The starting design is an 88-residue minibinder with no well-defined placement on its target, a NUDIX domain-containing protein from the Terrabacteria group. All structures and binding effects here come from prediction rather than laboratory tests.

Target: MATYDIALVLLVDPSGAVLLQHRDEHAPASPNQWSLPGGHVEPGETPEEAARRELLEETGLTAGELHPLWSGPRPYEEGFPHTVTVHVFRGTTSARQEDVVLGEGRAMVFVPRDDVLNRELAVSSALVLPLHLNDA

Starting design: GRYRVAFPDGDTDVELDGLRSGPRVSADARFSTPDPRIARVLVVLLAQPVEDPSRVKVRVRAFLLDANLQPLPYEARDFLIPRAALEQ

A model of the two together, with the target as the first chain:
Amino acid sequence: MATYDIALVLLVDPSGAVLLQHRDEHAPASPNQWSLPGGHVEPGETPEEAARRELLEETGLTAGELHPLWSGPRPYEEGFPHTVTVHVFRGTTSARQEDVVLGEGRAMVFVPRDDVLNRELAVSSALVLPLHLNDA
Amino acid sequence: GRYRVAFPDGDTDVELDGLRSGPRVSADARFSTPDPRIARVLVVLLAQPVEDPSRVKVRVRAFLLDANLQPLPYEARDFLIPRAALEQ
């Protein structure tokens, strides 16, 4: 059982598509599910710094402005013993699918806005995306 | 479709327009509660196949949120949704 922070990025392209990671079957949380890109906030980082670092590491993309969108406790999930604070940032990009360099997971895909909620989403993404898609 | 969802303080009808053959649907629920901390209820349905191909197991996940859209600690998994979702 651990206590830590994660930072996630809700990155939107000009068409309104959202960048989502398809997590691989060996992911420590939410295997085979889709999630916003991101990861642990490291010692000495702010959550925004972690969001930018994880985005670059996982996708090869850099974000311009990132705006705090949501933060709070990771929703309860049976079998997940850790206490996690989630920080979600929203940004926009002019990047295209061909600019993505997959660094982690099975795929990193700009998913059309109308198809985002049809994916099997990890718990934090399942909470945040429905609440904030219409605020684009 | 329309679904009846039981909350700690009574039943609430939920209108879900986005139910698909895929694994997930989410919607805000209309609700009534005496607990002033609860400002919003977000209901997410996950349809899962079972051995009987004429049936589908529907798991319902509800997020009880305060005015700052923070999940309340005791309701994320302590808030049970009636199996009436199987009607859908």
């Amino acid at each position: 059982m651990a206590t830590y922070d994660i930072a996630l990025v809700l990155l939107v392209d000009p068409s309104g598509a959202v960048l989502l990671q398809h997590r691989d079957e060996h992911a420590p949380a939410s295997p085979n599910q889709w999630s916003l890109p991101g990861g642990h906030v490291e010692p000495g980082e702010t959550p925004e710094e972690a969001a930018r670092r994880e985005l670059l590491e996982e996708t090869g993309l850099t974000a311009g402005e990132l705006h705090p969108l949501w933060s709070g406790p990771r929703p309860y999930e049976e079998g997940f013993p850790h206490t996690v604070t989630v920080h979600v940032f929203r940004g926009t990009t002019s990047a295209r699918q061909e600019d993505v360099v997959l660094g982690e997971g099975r795929a990193m895909v700009f998913v059309p806005r109308d198809d985002v909620l049809n994916r099997e989403l990890a718990v934090s993404s399942a909470l945040v995306l429905p609440l904030h898609l219409n605020d684009a | 479709g329309r679904y009846r969802v039981a909350f700690p303080d009574g039943d609430t009808d939920v209108e879900l327009d986005g139910l698909r053959s895929g694994p997930r649907v989410s919607a805000d629920a209309r609700f009534s509660t005496p607990d002033p901390r609860i400002a919003r209820v977000l209901v997410v349905l996950l349809a899962q196949p079972v051995e009987d191909p004429s049936r589908v197991k529907v798991r319902v996940r509800a997020f009880l949120l305060d005015a700052n859209l923070q999940p309340l600690p005791y309701e994320a998994r302590d808030f049970l949704i009636p199996r009436a979702a199987l009607e859908q």

Each step alters the parent sequence, meaning the best design so far. Residues are the binder's unless assigned to the target.

## Step 1

Do Arg24 to Ala, Leu65 to Ala and Leu69 to Val compromise binding? Yes, predicted binding weakens. Side chains shrink in two loops and strand 5, but neither design has a reliable pose, so contacts cannot explain the loss.

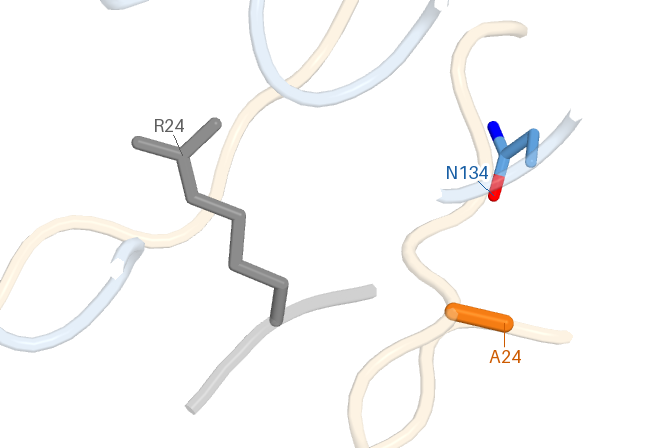
Arg24 to Ala near target Asn134, with the parent overlaid on the new pose (old side chain gray, new orange, target residues blue). Each close-up shows one of several predicted models, with close polar atoms joined by dashes; a bond that most other predictions lack is treated as absent in the text.

## Step 2

Imagine the parent with Arg61 to Gln and Leu69 to Arg. How would affinity compare? It is predicted to be lower. Strand 5 loses a positive charge and a loop gains one, while placement stays uncertain.

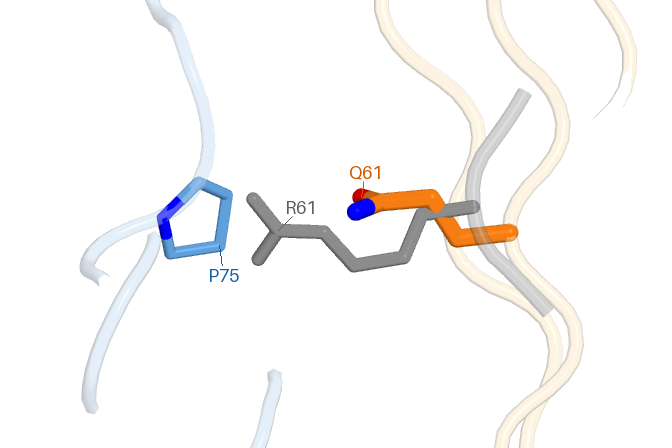
Arg61 to Gln near target Pro75, with the parent overlaid on the new pose.

## Step 3

Would a variant with Val44 to Ala, Phe63 to Tyr and Leu69 to Met bind the target better or worse than the parent? Worse, the model predicts. Trimming strand 4, adding a hydroxyl on strand 5 and making a loop side chain more flexible yield no dependable interface.

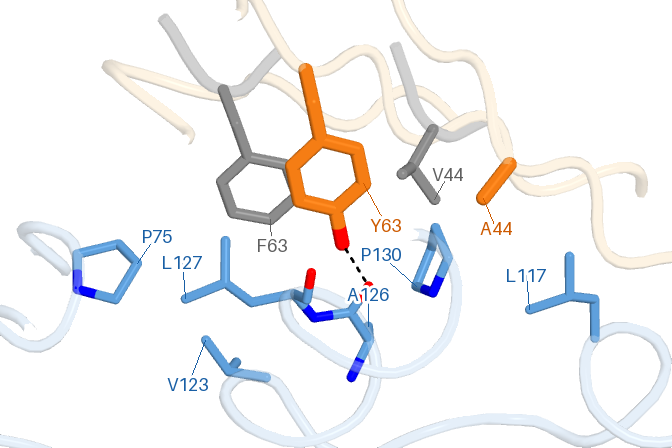
Phe63 to Tyr and Val44 to Ala near target Pro75, Val123, Ala126 and Leu127.

## Step 4

Do Phe63 to Val and Pro71 to Met compromise binding? Yes, computed binding declines. An aromatic ring and a loop-stiffening proline go, with no trustworthy contacts to show which matters.

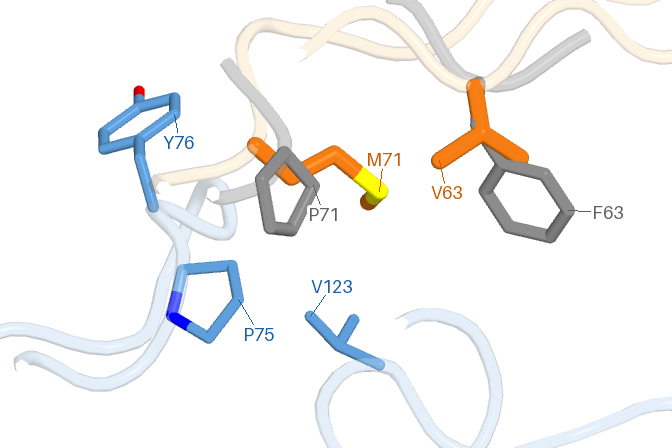
Pro71 to Met and Phe63 to Val near target Pro75, Tyr76 and Val123, with the parent overlaid on the new pose.

## Step 5

Picture Arg61 to Trp, Leu65 to Tyr and Leu69 to Tyr. How would affinity compare? It is expected to fall. Extra aromatic surface on strand 5 and the nearby loop leaves the pose unresolved.

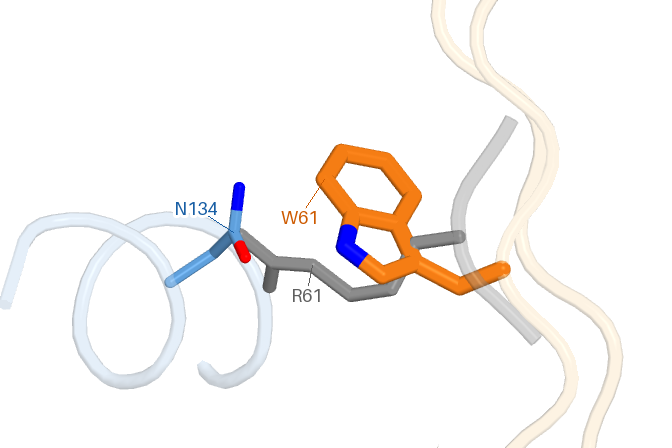
Arg61 to Trp near target Asn134, with the parent overlaid on the new pose.

## Step 6

Would a variant with Ser26 to Thr, Leu65 to Ser and Ala76 to Pro bind better or worse? Worse, by prediction. A loop gains a methyl, strand 5 loses hydrophobic bulk, and proline may disturb strand 6, but placement is too uncertain to assign a cause.

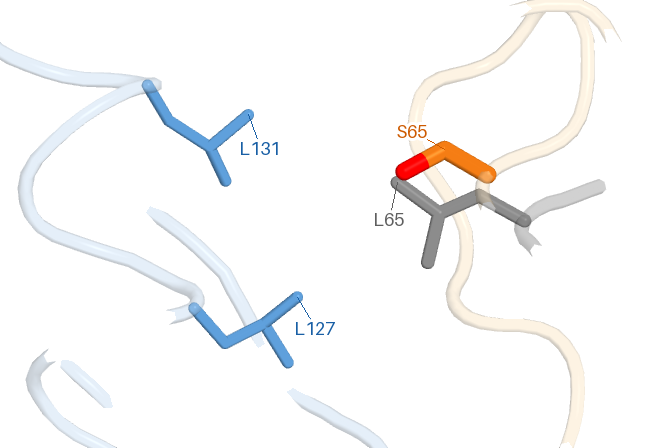
Leu65 to Ser near target Leu127 and Leu131.

## Step 7

Do Asp9 to Met and Leu69 to Arg compromise binding? No, predicted binding improves greatly, and this becomes the parent sequence. A defined pose emerges, with loop residue Arg69 against the target's helical Leu131, plausibly using its hydrocarbon stem. Met9, on strand 1, makes no consistent contact. Arg69 produced no such pose in step 2, so Met9 may help indirectly, though neither replacement is isolated.

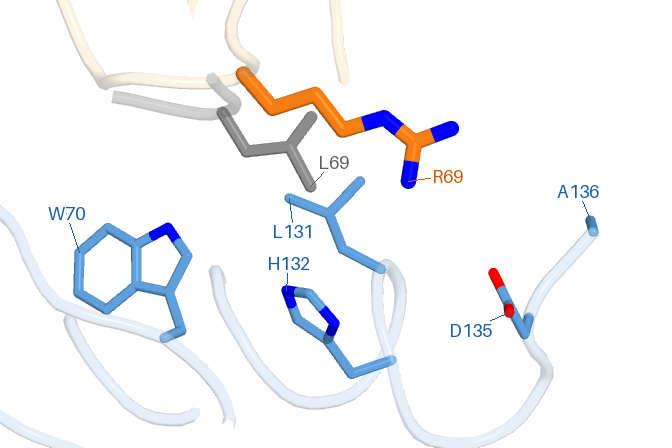
Leu69 to Arg near target Trp70, Leu131 and Asp135.

## Step 8

Imagine Ser26 to Arg, Arg69 to Asp and Ile81 to Val. How would affinity compare? It is predicted to be roughly unchanged, and the parent stays. Asp69 still meets the target's Leu131, now joined by Leu65, suggesting that position 69 needs no positive charge. Positions 26 and 81 remain without lasting contacts.

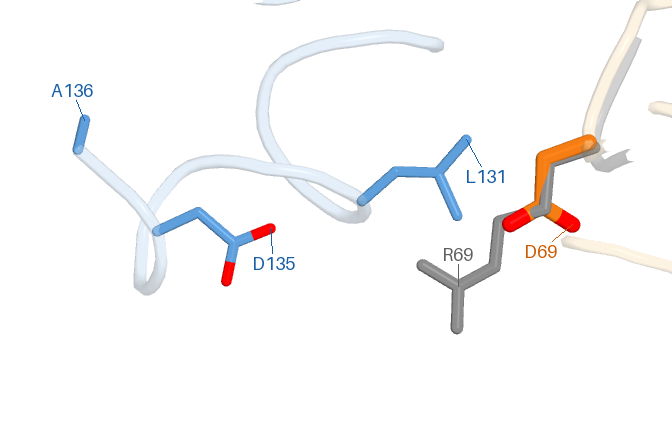
Arg69 to Asp near target Leu131, Asp135 and Ala136.

## Step 9

Would a variant with Leu42 to Trp and Tyr74 to Glu bind better or worse? Far worse, the model predicts, and the defined pose is lost. In the parent, Leu42 on strand 4 nestles against the target's helical Leu127, Pro130 and Leu131, while Tyr74 on strand 6 covers target Pro75, Glu77 and Val123. Tryptophan may be too bulky, and glutamate both removes a ring and could repel target Glu77. Either might be responsible.

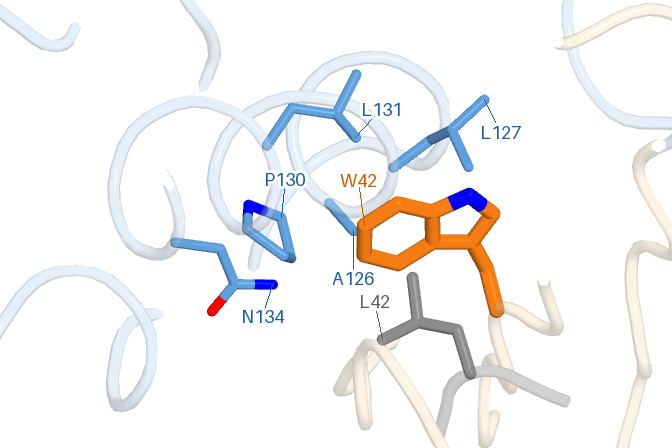
Leu42 to Trp near target Leu127, Pro130 and Leu131.

## Step 10

Do Pro23 to Gln and Arg24 to Met compromise binding? Yes, predicted binding drops sharply, and placement becomes uncertain. In the parent's loop, Pro23 grazes the target's Asn118 and Arg24 rests on target Leu117. Methionine could also lie against leucine, so lost loop rigidity or charge may be the problem.

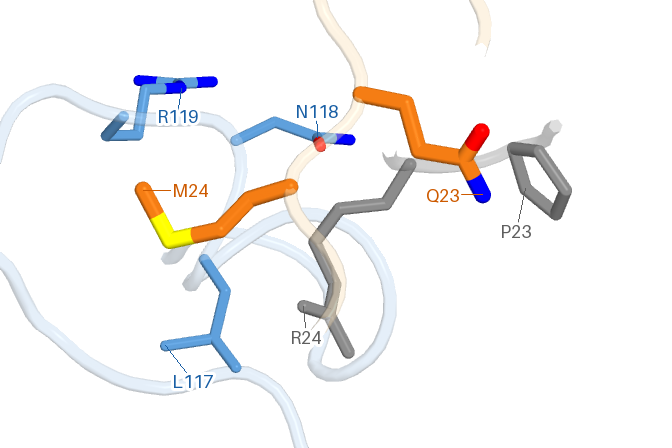
Arg24 to Met and Pro23 to Gln near target Leu117, Asn118 and Arg119, overlaid on the parent's pose.

## Step 11

Picture Arg61 to Gln with Arg69 to Leu. How would affinity compare? It is computed to be lower. Gln61 preserves arginine's hydrogen bond to the backbone of target Leu121. Position 69 trades its contact with target Leu131 for a backbone hydrogen bond to target Trp70. Leu42 also leaves target Leu131, while Leu65 reaches target Leu127. Poorer coverage of Leu131 may explain the decline.

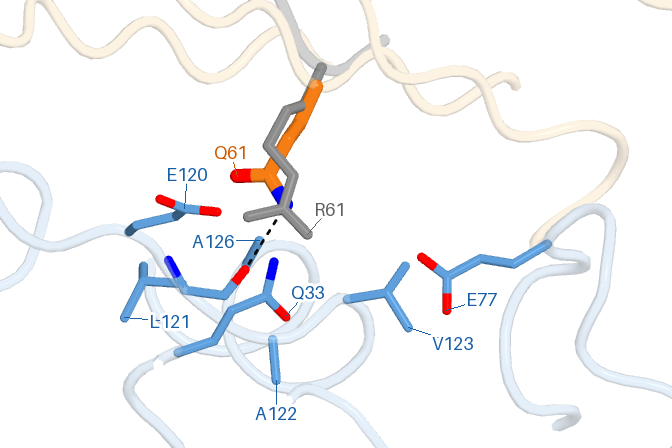
Arg61 to Gln near target Glu120, Leu121 and Val123.

## Step 12

Would a variant with Arg24 to Gln, Leu42 to Ile and Leu45 to Phe bind better or worse? Far worse, by prediction. Ile42 retains leucine's partners, but Gln24 only brushes the target's Leu117, and Phe45 on strand 4 loses leucine's faint touch there.

The binder shifts, gaining contacts with target Trp70, Leu127 and Leu131. However, Leu46 leaves target Asn118 and Arg119, and Arg59 loses its salt bridge to target Glu120. Releasing this target loop probably outweighs the gains.

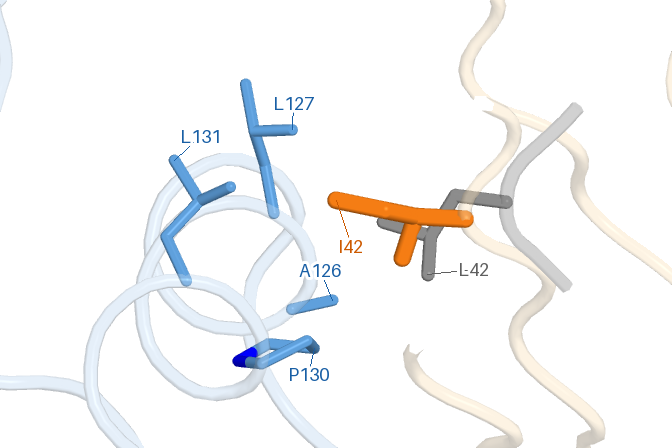
Leu42 to Ile near target Leu127, Pro130 and Leu131.

## Step 13

Do Arg61 to Leu and Phe63 to Leu compromise binding? Yes, severely in the model, which no longer settles on a pose. Both sit on strand 5. Leucine's side chain cannot reproduce Arg61's hydrogen bond to the target's Leu121 backbone. It may also underfill the hydrophobic patch that Phe63 occupies among target Pro75, Val123, Ala126 and Leu127. These effects cannot be separated.

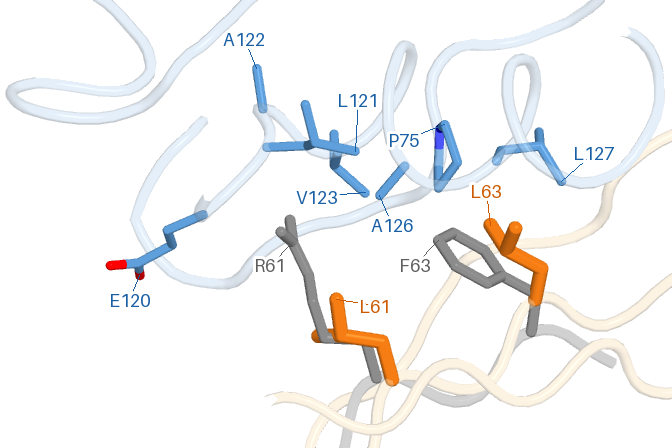
Phe63 to Leu and Arg61 to Leu near target Pro75, Leu121, Val123 and Leu127, overlaid on the parent's pose.

## Step 14

Imagine Arg61 to Gln, Asn68 to Asp and Pro73 to Arg. How would affinity compare? It is predicted to be higher, making this the parent sequence. Gln61 keeps the hydrogen bond to target Leu121, and Arg59 now lies against target Glu120 as well as pairing with its charge. Positions 68, in a loop, and 73, on strand 6, have no persistent contacts before or after. Gln61 also appeared in the losses of steps 2 and 11, so it cannot take sole credit.

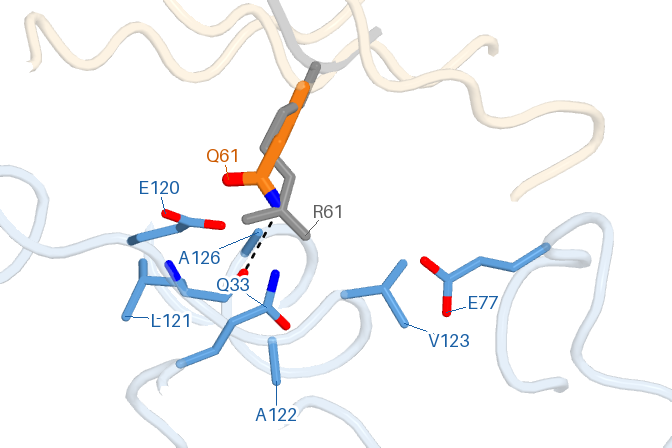
Arg61 to Gln near target Glu77, Glu120 and Leu121.

## Step 15

Would a variant with Leu45 to Met, Arg59 to Gln and Pro71 to Ile bind better or worse? Far worse, the model predicts. Met45 skims the target's Leu117 as leucine did. On strand 5, Gln59 reduces the salt bridge with target Glu120 to a hydrogen bond. In the loop, Ile71 keeps target Trp70, Pro75 and Leu127 but loses target Pro73.

Despite some new contacts elsewhere, Leu42 leaves target Leu127 and Leu131, and Phe63 leaves target Pro75. Lost charge pairing and a looser hydrophobic fit may both contribute.

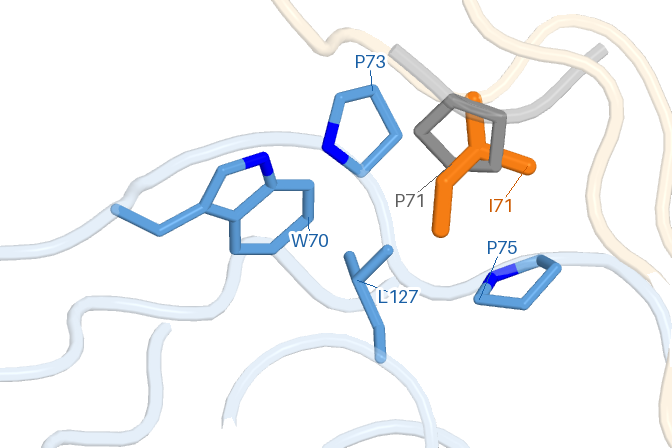
Pro71 to Ile near target Trp70, Pro73, Pro75 and Leu127.

## Step 16

Do Leu45 to Met and Gln70 to Ala compromise binding? Yes, predicted binding falls steeply. Ala70 cannot make glutamine's hydrogen bond to the backbone of target Ser71, and Met45 slips off target Leu117. The binder moves: Pro23 and Val25 gain contacts, but Pro23 loses its backbone hydrogen bond to target Asn118, Arg24 leaves target Leu117 and Leu42 leaves target Leu127. Gln70 may be an anchor, although Met45 features in the previous loss too.

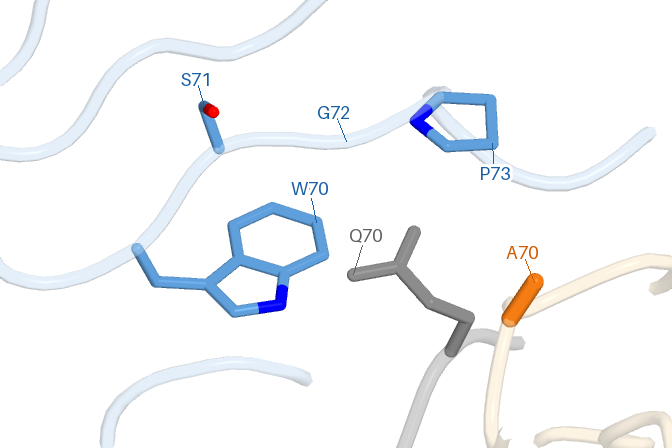
Gln70 to Ala near target Trp70, Ser71 and Gly72.

## What the predictions favor

The best design comes from step 14 and carries Asp9 to Met, Arg61 to Gln, Asn68 to Asp, Leu69 to Arg and Pro73 to Arg. Its interface is confidently modelled, and its predicted binding far exceeds the starting design's.

Final design: GRYRVAFPMGDTDVELDGLRSGPRVSADARFSTPDPRIARVLVVLLAQPVEDPSRVKVRVQAFLLDADRQPLRYEARDFLIPRAALEQ

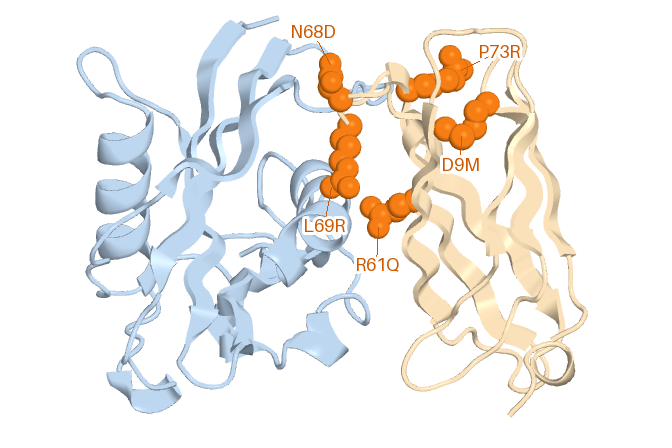
The final complex, with the target pale blue, the binder pale orange and changed side chains as orange spheres.

The predictions favor a hydrophobic center over the target's helical stretch from Val123 to Leu131 and its nearby Trp70 and Pro75. That means medium-sized aliphatic side chains like Leu42 and Leu65, aromatic rings at 63 and 74, and proline at 71.

Around this center, they favor Arg59 paired with target Glu120, and hydrogen-bond donors at 61 and 70 for the backbones of target Leu121 and Ser71. Pro23, Arg24, Leu46 and Gln48 help hold the target loop from Leu117 to Glu120. Position 69 appears to accept either charge while staying against target Leu131.

Because replacements came in groups, the cautions are inferences: avoid great bulk at 42, losing the rings at 63 and 74, removing the polar anchors, or changing Leu45 and the loop at 23 and 24 in ways that loosen the hold on target Leu117.